Interviewer: The target is thiamine diphosphokinase from Sulfitobacter, with this sequence: MKTTIVASNSPITVVGGGQVGPDDLKDALQLAPMCVAVDGGANLAVAQGVEIAALVGDFDSVTSETLSRIPSARQFKLAEQETTDFDKALRSVAAPLIVAVGFSGGRVDHQLAALSSLARHPHQRCLLIAGTQLIFLAPPNITLPTRAGDVVSVYPLAAVRGQSRGLEWPLDGLELSPLGRLGTSNRATGALTLSMDRPAALLMVPRDLMQQVAQALLRPDAAGWPALAE

The starting binder is this minibinder: SKEEEEAEREILKAVKSLIREIDEKGTKSASATLKLGKFGELNLIQDRDGNNWVMLARTENPDVRAKALEIFLEAVEEFLQ

Predicted starting complex, target first:
């Protein structure tokens, strides 16, 4: 909470300067109509006529035309240079769900950094739109209405263990780790139930489940992780 | 500190008053600014449906900022119940 600049009682769309598909921002705004832009994400949002509740970042990639269309009271220039735009968003915004667009695609190193950021802010419920996939940090437990044949990946960022129902290759009894067994390209056999022991696994599911994933993460009884120390 | 406690009381009073003012007058204001003197300012934004509230905190004191966010979220939750 001490780094939070923007707080919302409802889901927030966060738009960054990365690649954005033609319907990504529109789809995010249907879930989360209030929009926060990070750096170059403001250019896209303004170009599409999207009202920006806040602009955060160092502004080095924001055009003067874009800045002129955003009230100064909604502009928050951040001095730090050593964090990614996605980290700036996840550190600055408090909402029951963050729907993130414009933080994937393009350079691979940027994509890896974005995935890492999800695990560095485990208290944040953040749904990243990444092309045909949705990516989010797996909560301590979750149930999703996946369909038989849906590709589901559980990608470990550190050593993790879990339990599952509804996966062709169950997680029970396995240790996943980035240098060992990966959980990529698993397949749903029906509805998915998943539990994880640590905030270090990314769950990747088909994009067309966006409403269902958002609903699962927003449930009043949804399990969550505490923030990392400091 | 004594100054931080004073700021918390001002934030609590101002946030509750603003929410009540909108409710009592039926105003469909899109935003309002709460000035906290030496502690900075807060900007409260309500969407046109009246259900989505956002607070922007322009304050350099992280303890005041954190307390303002707690007060805001609690006050909005109470108002919308």
């Amino acid at each position: 909470m001490k780094t939070t600049i923007v707080a919302s009682n409802s889901p927030i769309t966060v738009v960054g300067g990365g690649q954005v598909g033609p319907d990504d921002l529109k789809d995010a705004l249907q879930l989360a109509p209030m929009c926060v832009a990070v750096d170059g994400g403001a250019n896209l949002a303004v170009a599409q006529g999207v009202e920006i509740a806040a602009l955060v970042g160092d502004f080095d990639s924001v055009t003067s035309e874009t800045l002129s269309r955003i009230p100064s009271a909604r502009q928050f220039k951040l001095a730090e240079q050593e964090t990614t735009d996605f980290d700036k968003a996840l550190r600055s915004v408090a909402a029951p769900l963050i729907v993130a667009v414009g933080f994937s695609g393009g350079r691979v190193d940027h994509q890896l950094a974005a995935l890492s950021s999800l695990a560095r802010h485990p208290h944040q419920r953040c749904l990243l739109i990444a092309g045909t996939q949705l990516i989010f940090l797996a909560p301590p437990n979750i149930t999703l209405p996946t369909r038989a044949g849906d590709v589901v990946s559980v990608y470990p960022l550190a050593a993790v263990r879990g339990q599952s129902r509804g996966l062709e290759w169950p997680l029970d009894g396995l240790e996943l780790s980035p240098l060992g067994r990966l959980g990529t390209s698993n397949r749903a056999t029906g509805a998915l139930t998943l539990s994880m022991d640590r905030p270090a696994a990314l769950l990747m599911v088909p994009r067309d489940l966006m409403q269902q994933v958002a609903q699962a993460l927003l449930r009043p009884d949804a399990a969550g992780w505490p923030a990392l120390a400091e | 500190s004594k100054e931080e406690e004073e700021a918390e009381r001002e934030i609590l009073k101002a946030v509750k008053s603003l929410i009540r003012e909108i409710d009592e007058k039926g105003t469909k204001s899109a935003s309002a600014t709460l000035k906290l003197g030496k502690f900075g300012e807060l900007n409260l934004i309500q969407d046109r449906d009246g259900n989505n509230w956002v607070m922007l905190a322009r304050t350099e004191n992280p303890d005041v900022r954190a307390k303002a966010l707690e007060i805001f979220l609690e006050a909005v939750e109470e108002f919308l119940q």

Designer: All structures and changes in binding here are predictions, not measurements.

Interviewer: The first mutant is Asn51Asp + Met55Leu. The binder's Asn51 hydrogen-bonds to target Asn9 and its Met55 to target Ala7, both through backbone. Could this pair strengthen binding?

Designer: No, predicted binding stays about level, so the starting design remains our reference, the best so far. Both bonds survive, probably because backbone bonds depend little on such similar side chains.

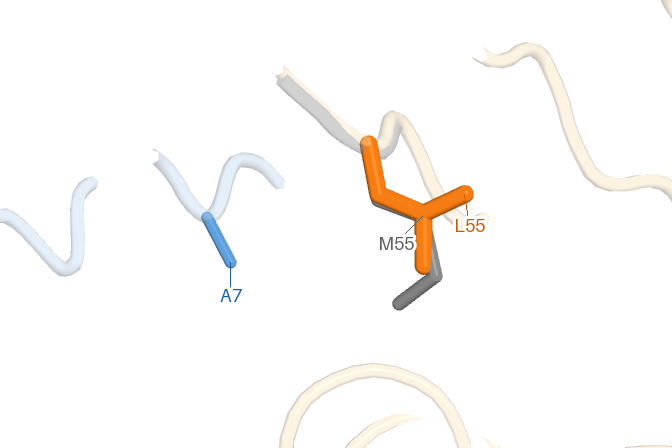
Met55Leu beside target Ala7, with the old side chain gray, the new one orange and target residues blue. The close-ups each come from a single predicted structure, whose polar contacts are dashed; the discussion ignores those that don't recur across predictions.

Interviewer: Assume Asp63Ser is introduced in the binder's second helix, where Asp63 forms a salt bridge with target Lys2. Is binding predicted to drop?

Designer: No, it's predicted to rise, and this mutant becomes the reference. Ser63 makes no lasting contact with the target in this model, so the contacts don't explain the gain, though the salt bridge appears dispensable.

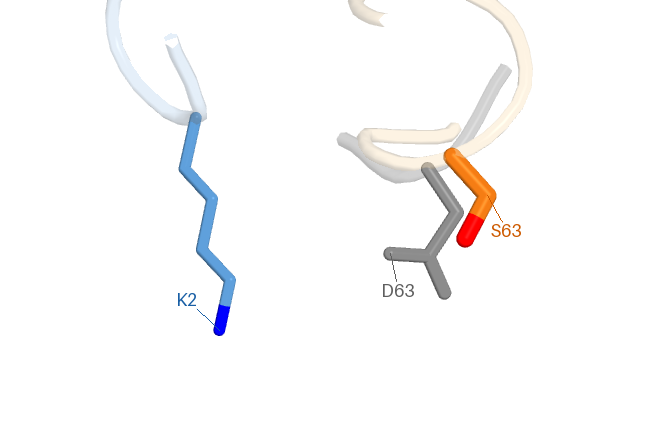
Asp63Ser, shown with target Lys2.

Interviewer: Ile45, on the binder's second strand, rests against target Met34, Ala53 and Arg74. True or false: Ile45Tyr would outperform the reference.

Designer: False, it's predicted to bind far more weakly. Tyr45 keeps only Met34, and the binder's Leu56 loses target Ala54. The large ring may fit poorly where a compact, branched side chain sits.

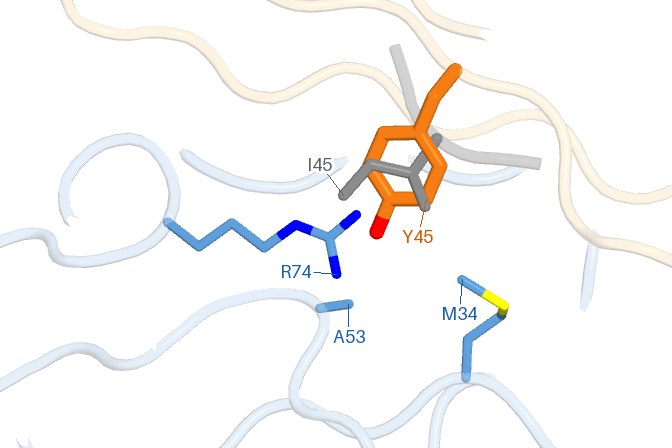
Ile45Tyr amid target Met34, Ala53 and Arg74.

Interviewer: Leu56, on the binder's third strand, nestles among target Val6, Ala54, Arg74 and Phe76, while its helical Ala66 grazes target Met1. Would you keep Leu56Glu + Ala66Gly?

Designer: Drop it; predicted binding suffers badly, and the model finds no convincing placement for the binder. Burying a charge in that largely hydrophobic patch would be costly, and glycine can loosen a helix, so either could be responsible.

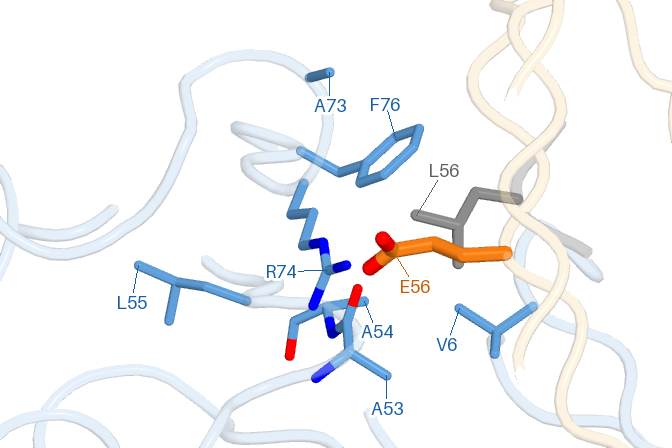
Leu56Glu laid onto the reference pose, near target Val6, Ala54, Arg74 and Phe76.

Interviewer: Ser29, on the binder's first strand, brushes target Glu51, and Asp47, on its second, lies against target Met34. After Ser29Val + Asp47Leu, is binding tighter or looser?

Designer: Much tighter, the prediction says, making this the new reference. Leu47 leans on target Arg74, which Val29 just reaches, and the binder's Ile45 shifts from target Met34 and Ala53 to Ala73. Leucine may suit the hydrocarbon stretch of the arginine, and valine favors strands, but I can't divide the credit.

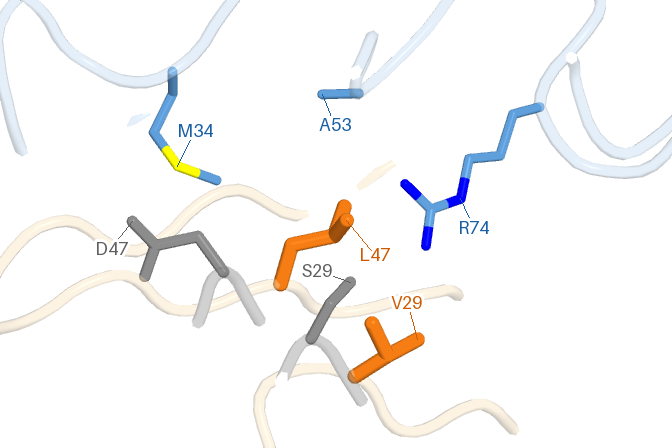
Asp47Leu and Ser29Val near target Met34, Ala53 and Arg74, with the old binder laid onto the new pose.

Interviewer: The binder's Arg58 hydrogen-bonds to the backbone of target Ala73 and Gln75 and touches Phe76. Its Glu70 contacts target Met1. Could Arg58Leu + Glu70Phe boost binding?

Designer: No, it's predicted to reduce binding, so the reference stands. Leu58 keeps Phe76 but its side chain cannot hydrogen-bond, and Phe70 finds no stable partner. Losing arginine's hold on the backbone is a plausible cause, though it isn't tested alone.

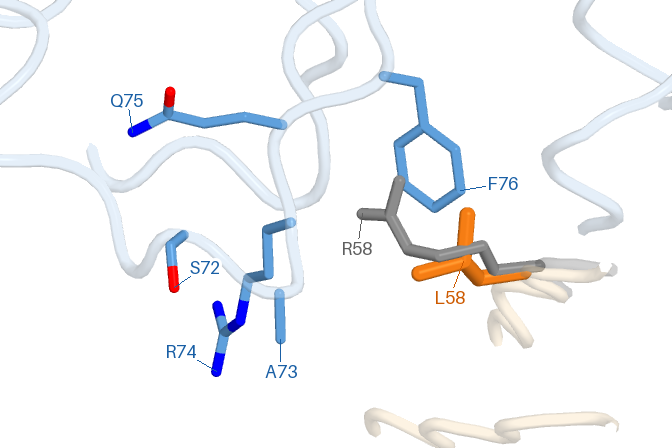
Arg58Leu beside target Ala73, Gln75 and Phe76.

Interviewer: Assume Met55Glu is introduced alone, where the binder's third strand pairs with the backbone of target Ala7. Is binding predicted to drop?

Designer: Yes, steeply, and no reliable bound arrangement emerges. Since leucine is tolerated here, I infer that the side chain needs to be nonpolar, perhaps to support the strand that makes the pairing.

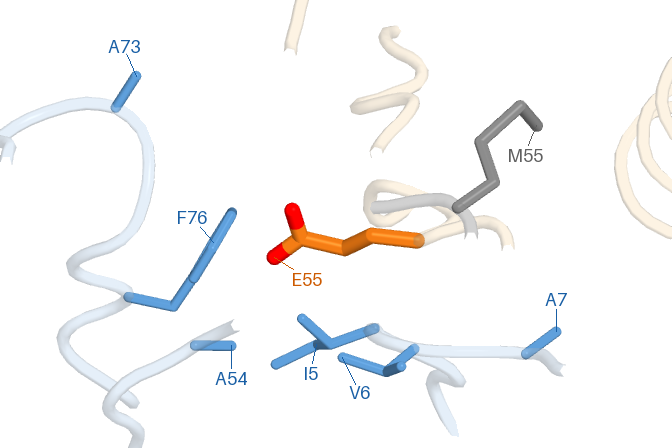
Met55Glu with target Ile5, Val6 and Ala7.

Interviewer: In the binder's second helix, Pro62 skims target Lys2, while Arg65 hydrogen-bonds to the backbone of target Lys2 and Thr4 and touches Ile5. True or false: Pro62Met + Arg65Pro would beat the reference.

Designer: False, it's expected to fall far short. Neither new residue holds on to the target, and the binder's Asn52 loses its hydrogen bond to target Ser10. Proline cannot replace arginine's bonds and may distort the helix, although Met62 could contribute too.

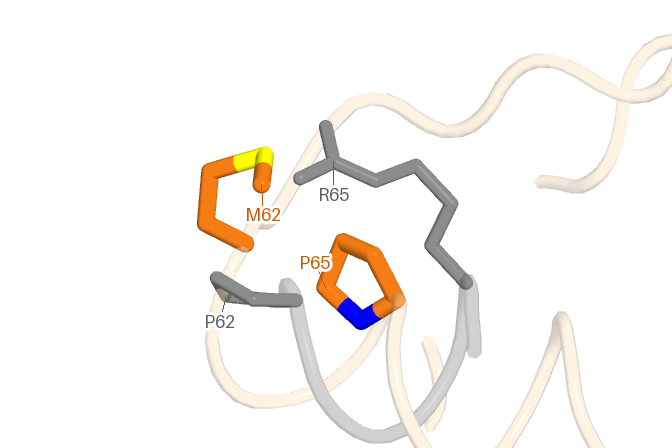
Arg65Pro and Pro62Met, with the old binder laid onto the new pose and no target residue close enough to draw.

Interviewer: Asn52, on the binder's third strand, makes that bond to target Ser10 and also touches Pro33. Keep or drop Asn52Asp?

Designer: Either way; predicted binding hardly shifts, and the reference stays. Asp52 gives up Pro33 but still hydrogen-bonds to Ser10, which may be what counts.

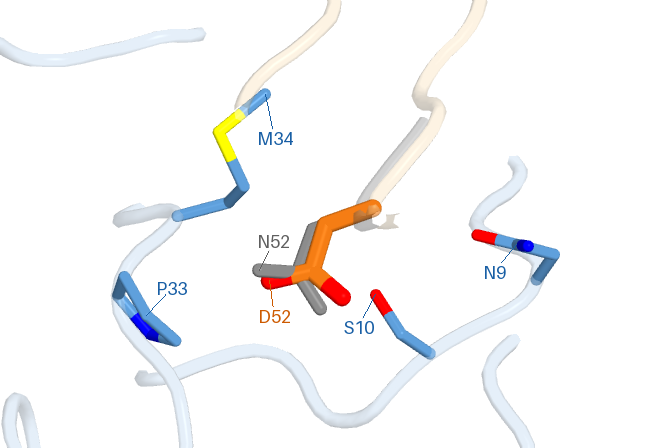
Asn52Asp near target Ser10 and Pro33.

Interviewer: The binder's Ile45 now sits against target Ala73, and Met55 still pairs with target Ala7. After Ile45Leu + Met55Arg, is binding tighter or looser?

Designer: Far looser, by prediction. Leu45 only skims target Ala73 and Arg74, while Arg55 retains the backbone bond. Another charge at 55 faring badly fits a need for a nonpolar residue, but the loosened contact at 45 may share the blame.

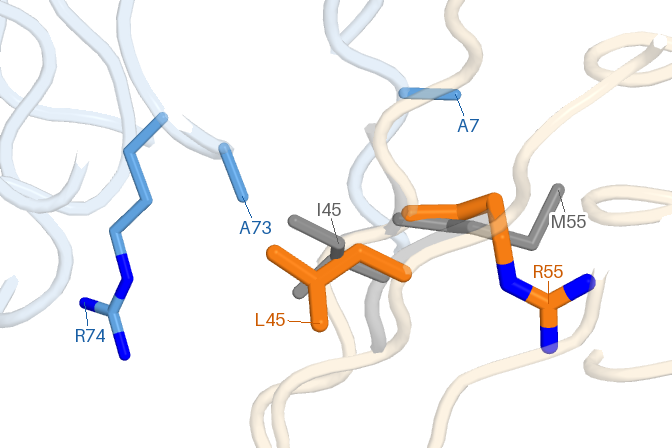
Met55Arg and Ile45Leu with target Ala7, Ala73 and Arg74.

Interviewer: The binder's Leu47 rests on target Arg74. Could Leu47Lys improve binding?

Designer: No, it's expected to weaken binding greatly. Lys47 leaves Arg74 for target Met34 and Glu51, forming a salt bridge with the latter. That apparently cannot repay the lost hydrophobic contact, and a positive charge may be unwelcome near the arginine.

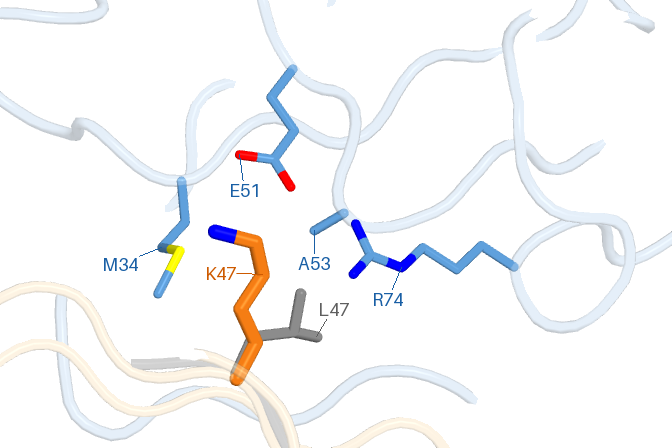
Leu47Lys among target Met34, Glu51 and Arg74.

Interviewer: Leu69, in the binder's second helix, covers target Thr4, Ile5 and Ala7. Assume Leu69Trp is introduced. Is binding predicted to drop?

Designer: Yes, it's predicted to drop. Trp69 keeps those contacts and adds target Val6, but the binder's Leu73 loses target Ala7 and Ser8. The bulky ring seems to gain its contact at a neighbor's expense.

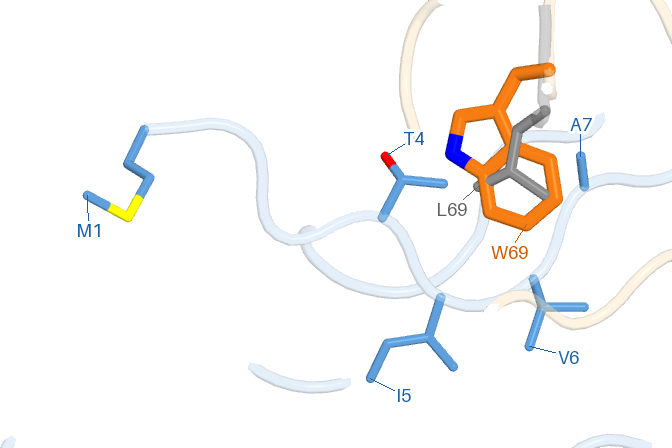
Leu69Trp alongside target Thr4, Ile5, Val6 and Ala7.

Interviewer: The binder's Trp53 makes backbone hydrogen bonds with target Asn9. True or false: Trp53Asn + Leu69Lys, again replacing the leucine over Thr4, Ile5 and Ala7, would outperform the reference.

Designer: False, it's predicted to underperform. Asn53 preserves the bonds, but Lys69 trades target Thr4 and Ile5 for Ala94, and the binder's Arg58 lets go of the target's Ala73 and Gln75 backbone. The long, charged lysine may unsettle the fit, or the fold may miss its tryptophan.

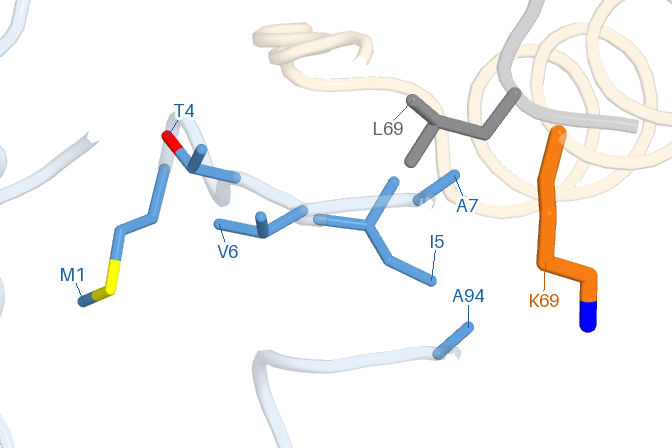
Leu69Lys with target Thr4, Ile5, Ala7 and Ala94.

Interviewer: Would you keep Leu56Lys + Glu70Lys? The binder's Leu56 fills the patch of target Val6, Ala54, Arg74 and Phe76, and its Glu70 touches target Met1.

Designer: Drop it; modelled binding suffers, and the binder docks differently. Lys56 forms a salt bridge with target Glu51 but lies near the like-charged Arg74, while Lys70 has no consistent contact. Charge of either sign seems to suit 56 poorly, though both mutants carry a second mutation.

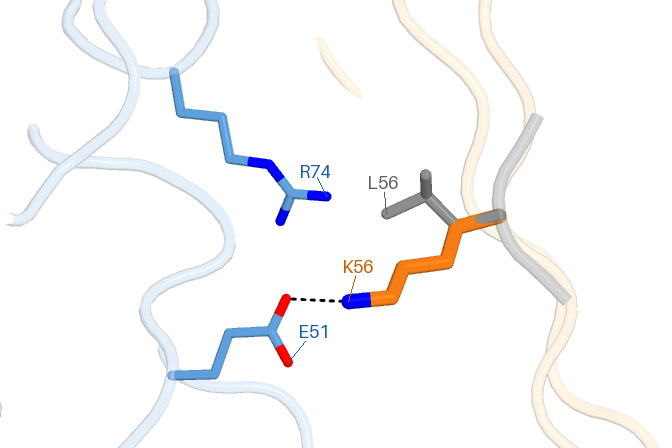
Leu56Lys near target Glu51 and Arg74, with the old binder laid onto the new pose.

Interviewer: Back to the binder's Asn52, against target Ser10 and Pro33. After Asn52His, is binding tighter or looser?

Designer: Apparently neither; the prediction is about unchanged, so the reference holds. His52 touches both residues and hydrogen-bonds to Ser10, suggesting that several polar side chains can do this job.

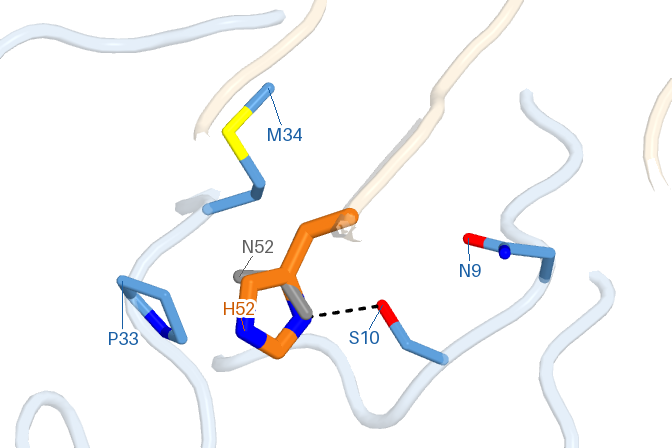
Asn52His beside target Ser10 and Pro33.

Interviewer: Could Asn52Phe + Pro62Glu boost binding? That replaces the binder's partner for target Ser10 and the proline that grazes target Lys2.

Designer: No, predicted binding falls sharply. Phe52 still touches target Ser10 and Pro33 but lacks the hydrogen bond that asparagine, aspartate and histidine all make. Glu62 only brushes target Lys2 and Thr3. The missing bond is a reasonable suspect, but so is losing the proline.

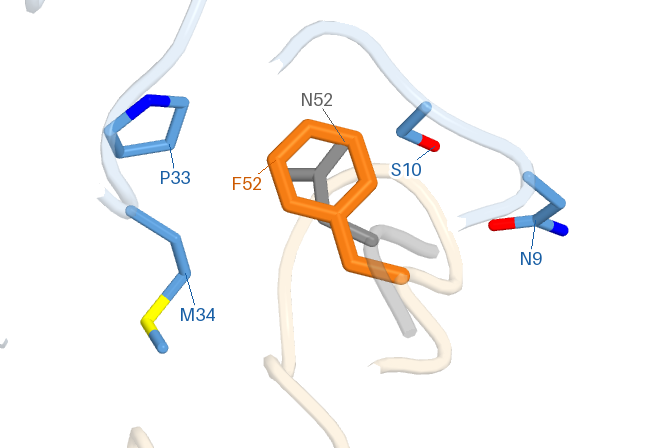
Asn52Phe next to target Ser10 and Pro33.

Interviewer: Assume Leu69Ser is introduced, replacing the binder's leucine over target Thr4, Ile5 and Ala7. Is binding predicted to drop?

Designer: No, it's predicted to stay about level, and the reference is retained. Ser69 makes only light contact with target Met1, Thr4 and Ala7. Leucine's packing therefore seems dispensable, and the earlier losses here may reflect bulk or charge.

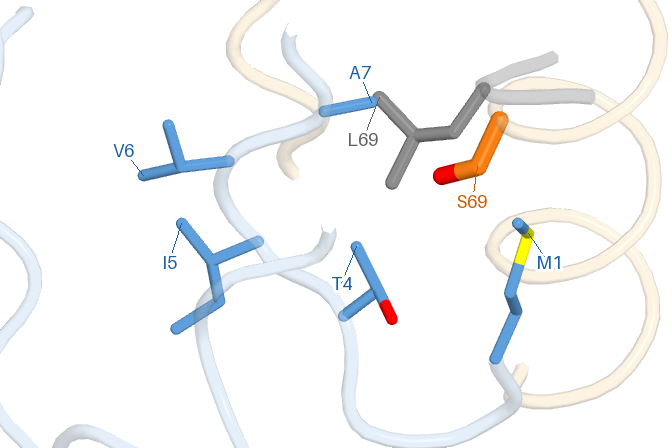
Leu69Ser near target Met1, Thr4 and Ala7.

Interviewer: Which design comes out best overall?

Designer: The one carrying Ser29Val + Asp47Leu + Asp63Ser, predicted to bind far better than the start. Its interface is modelled with confidence, and there its Ser63 does hydrogen-bond to target Lys2. The sequence is: SKEEEEAEREILKAVKSLIREIDEKGTKVASATLKLGKFGELNLIQLRDGNNWVMLARTENPSVRAKALEIFLEAVEEFLQ

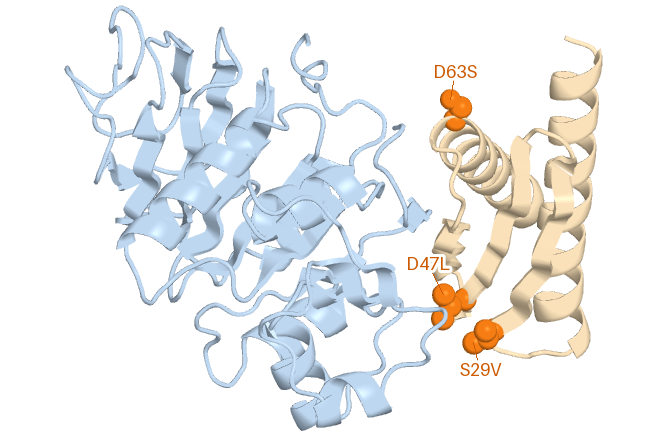
The whole final complex, with the target pale blue, the binder pale orange and side chains that differ from the start as orange spheres.

Interviewer: What does this target want from a binder?

Designer: The predictions favor a strand whose backbone, at binder positions 53, 55 and 57, pairs with target Asn9, Ala7 and Ile5. They favor hydrophobic side chains on and around it: methionine or leucine at 55, Leu56 in the patch by target Val6 and Phe76, compact Ile45 at target Ala73, and Leu47, accompanied by Val29, at target Arg74.

Polar contacts appear most useful where the binder's Arg58 and Arg65 grip the target's backbone and a hydrogen-bonding residue at 52 meets target Ser10, although the losses there all come from paired mutations. In the helix, serine is favored over aspartate at 63, and either leucine or serine serves at 69.

The predictions argue against charge at 47, 55 and probably 56, large rings at 45 and 69, and probably proline at 65. Salt bridges are no sure gain: both mutants that form one with target Glu51 are predicted to bind more weakly.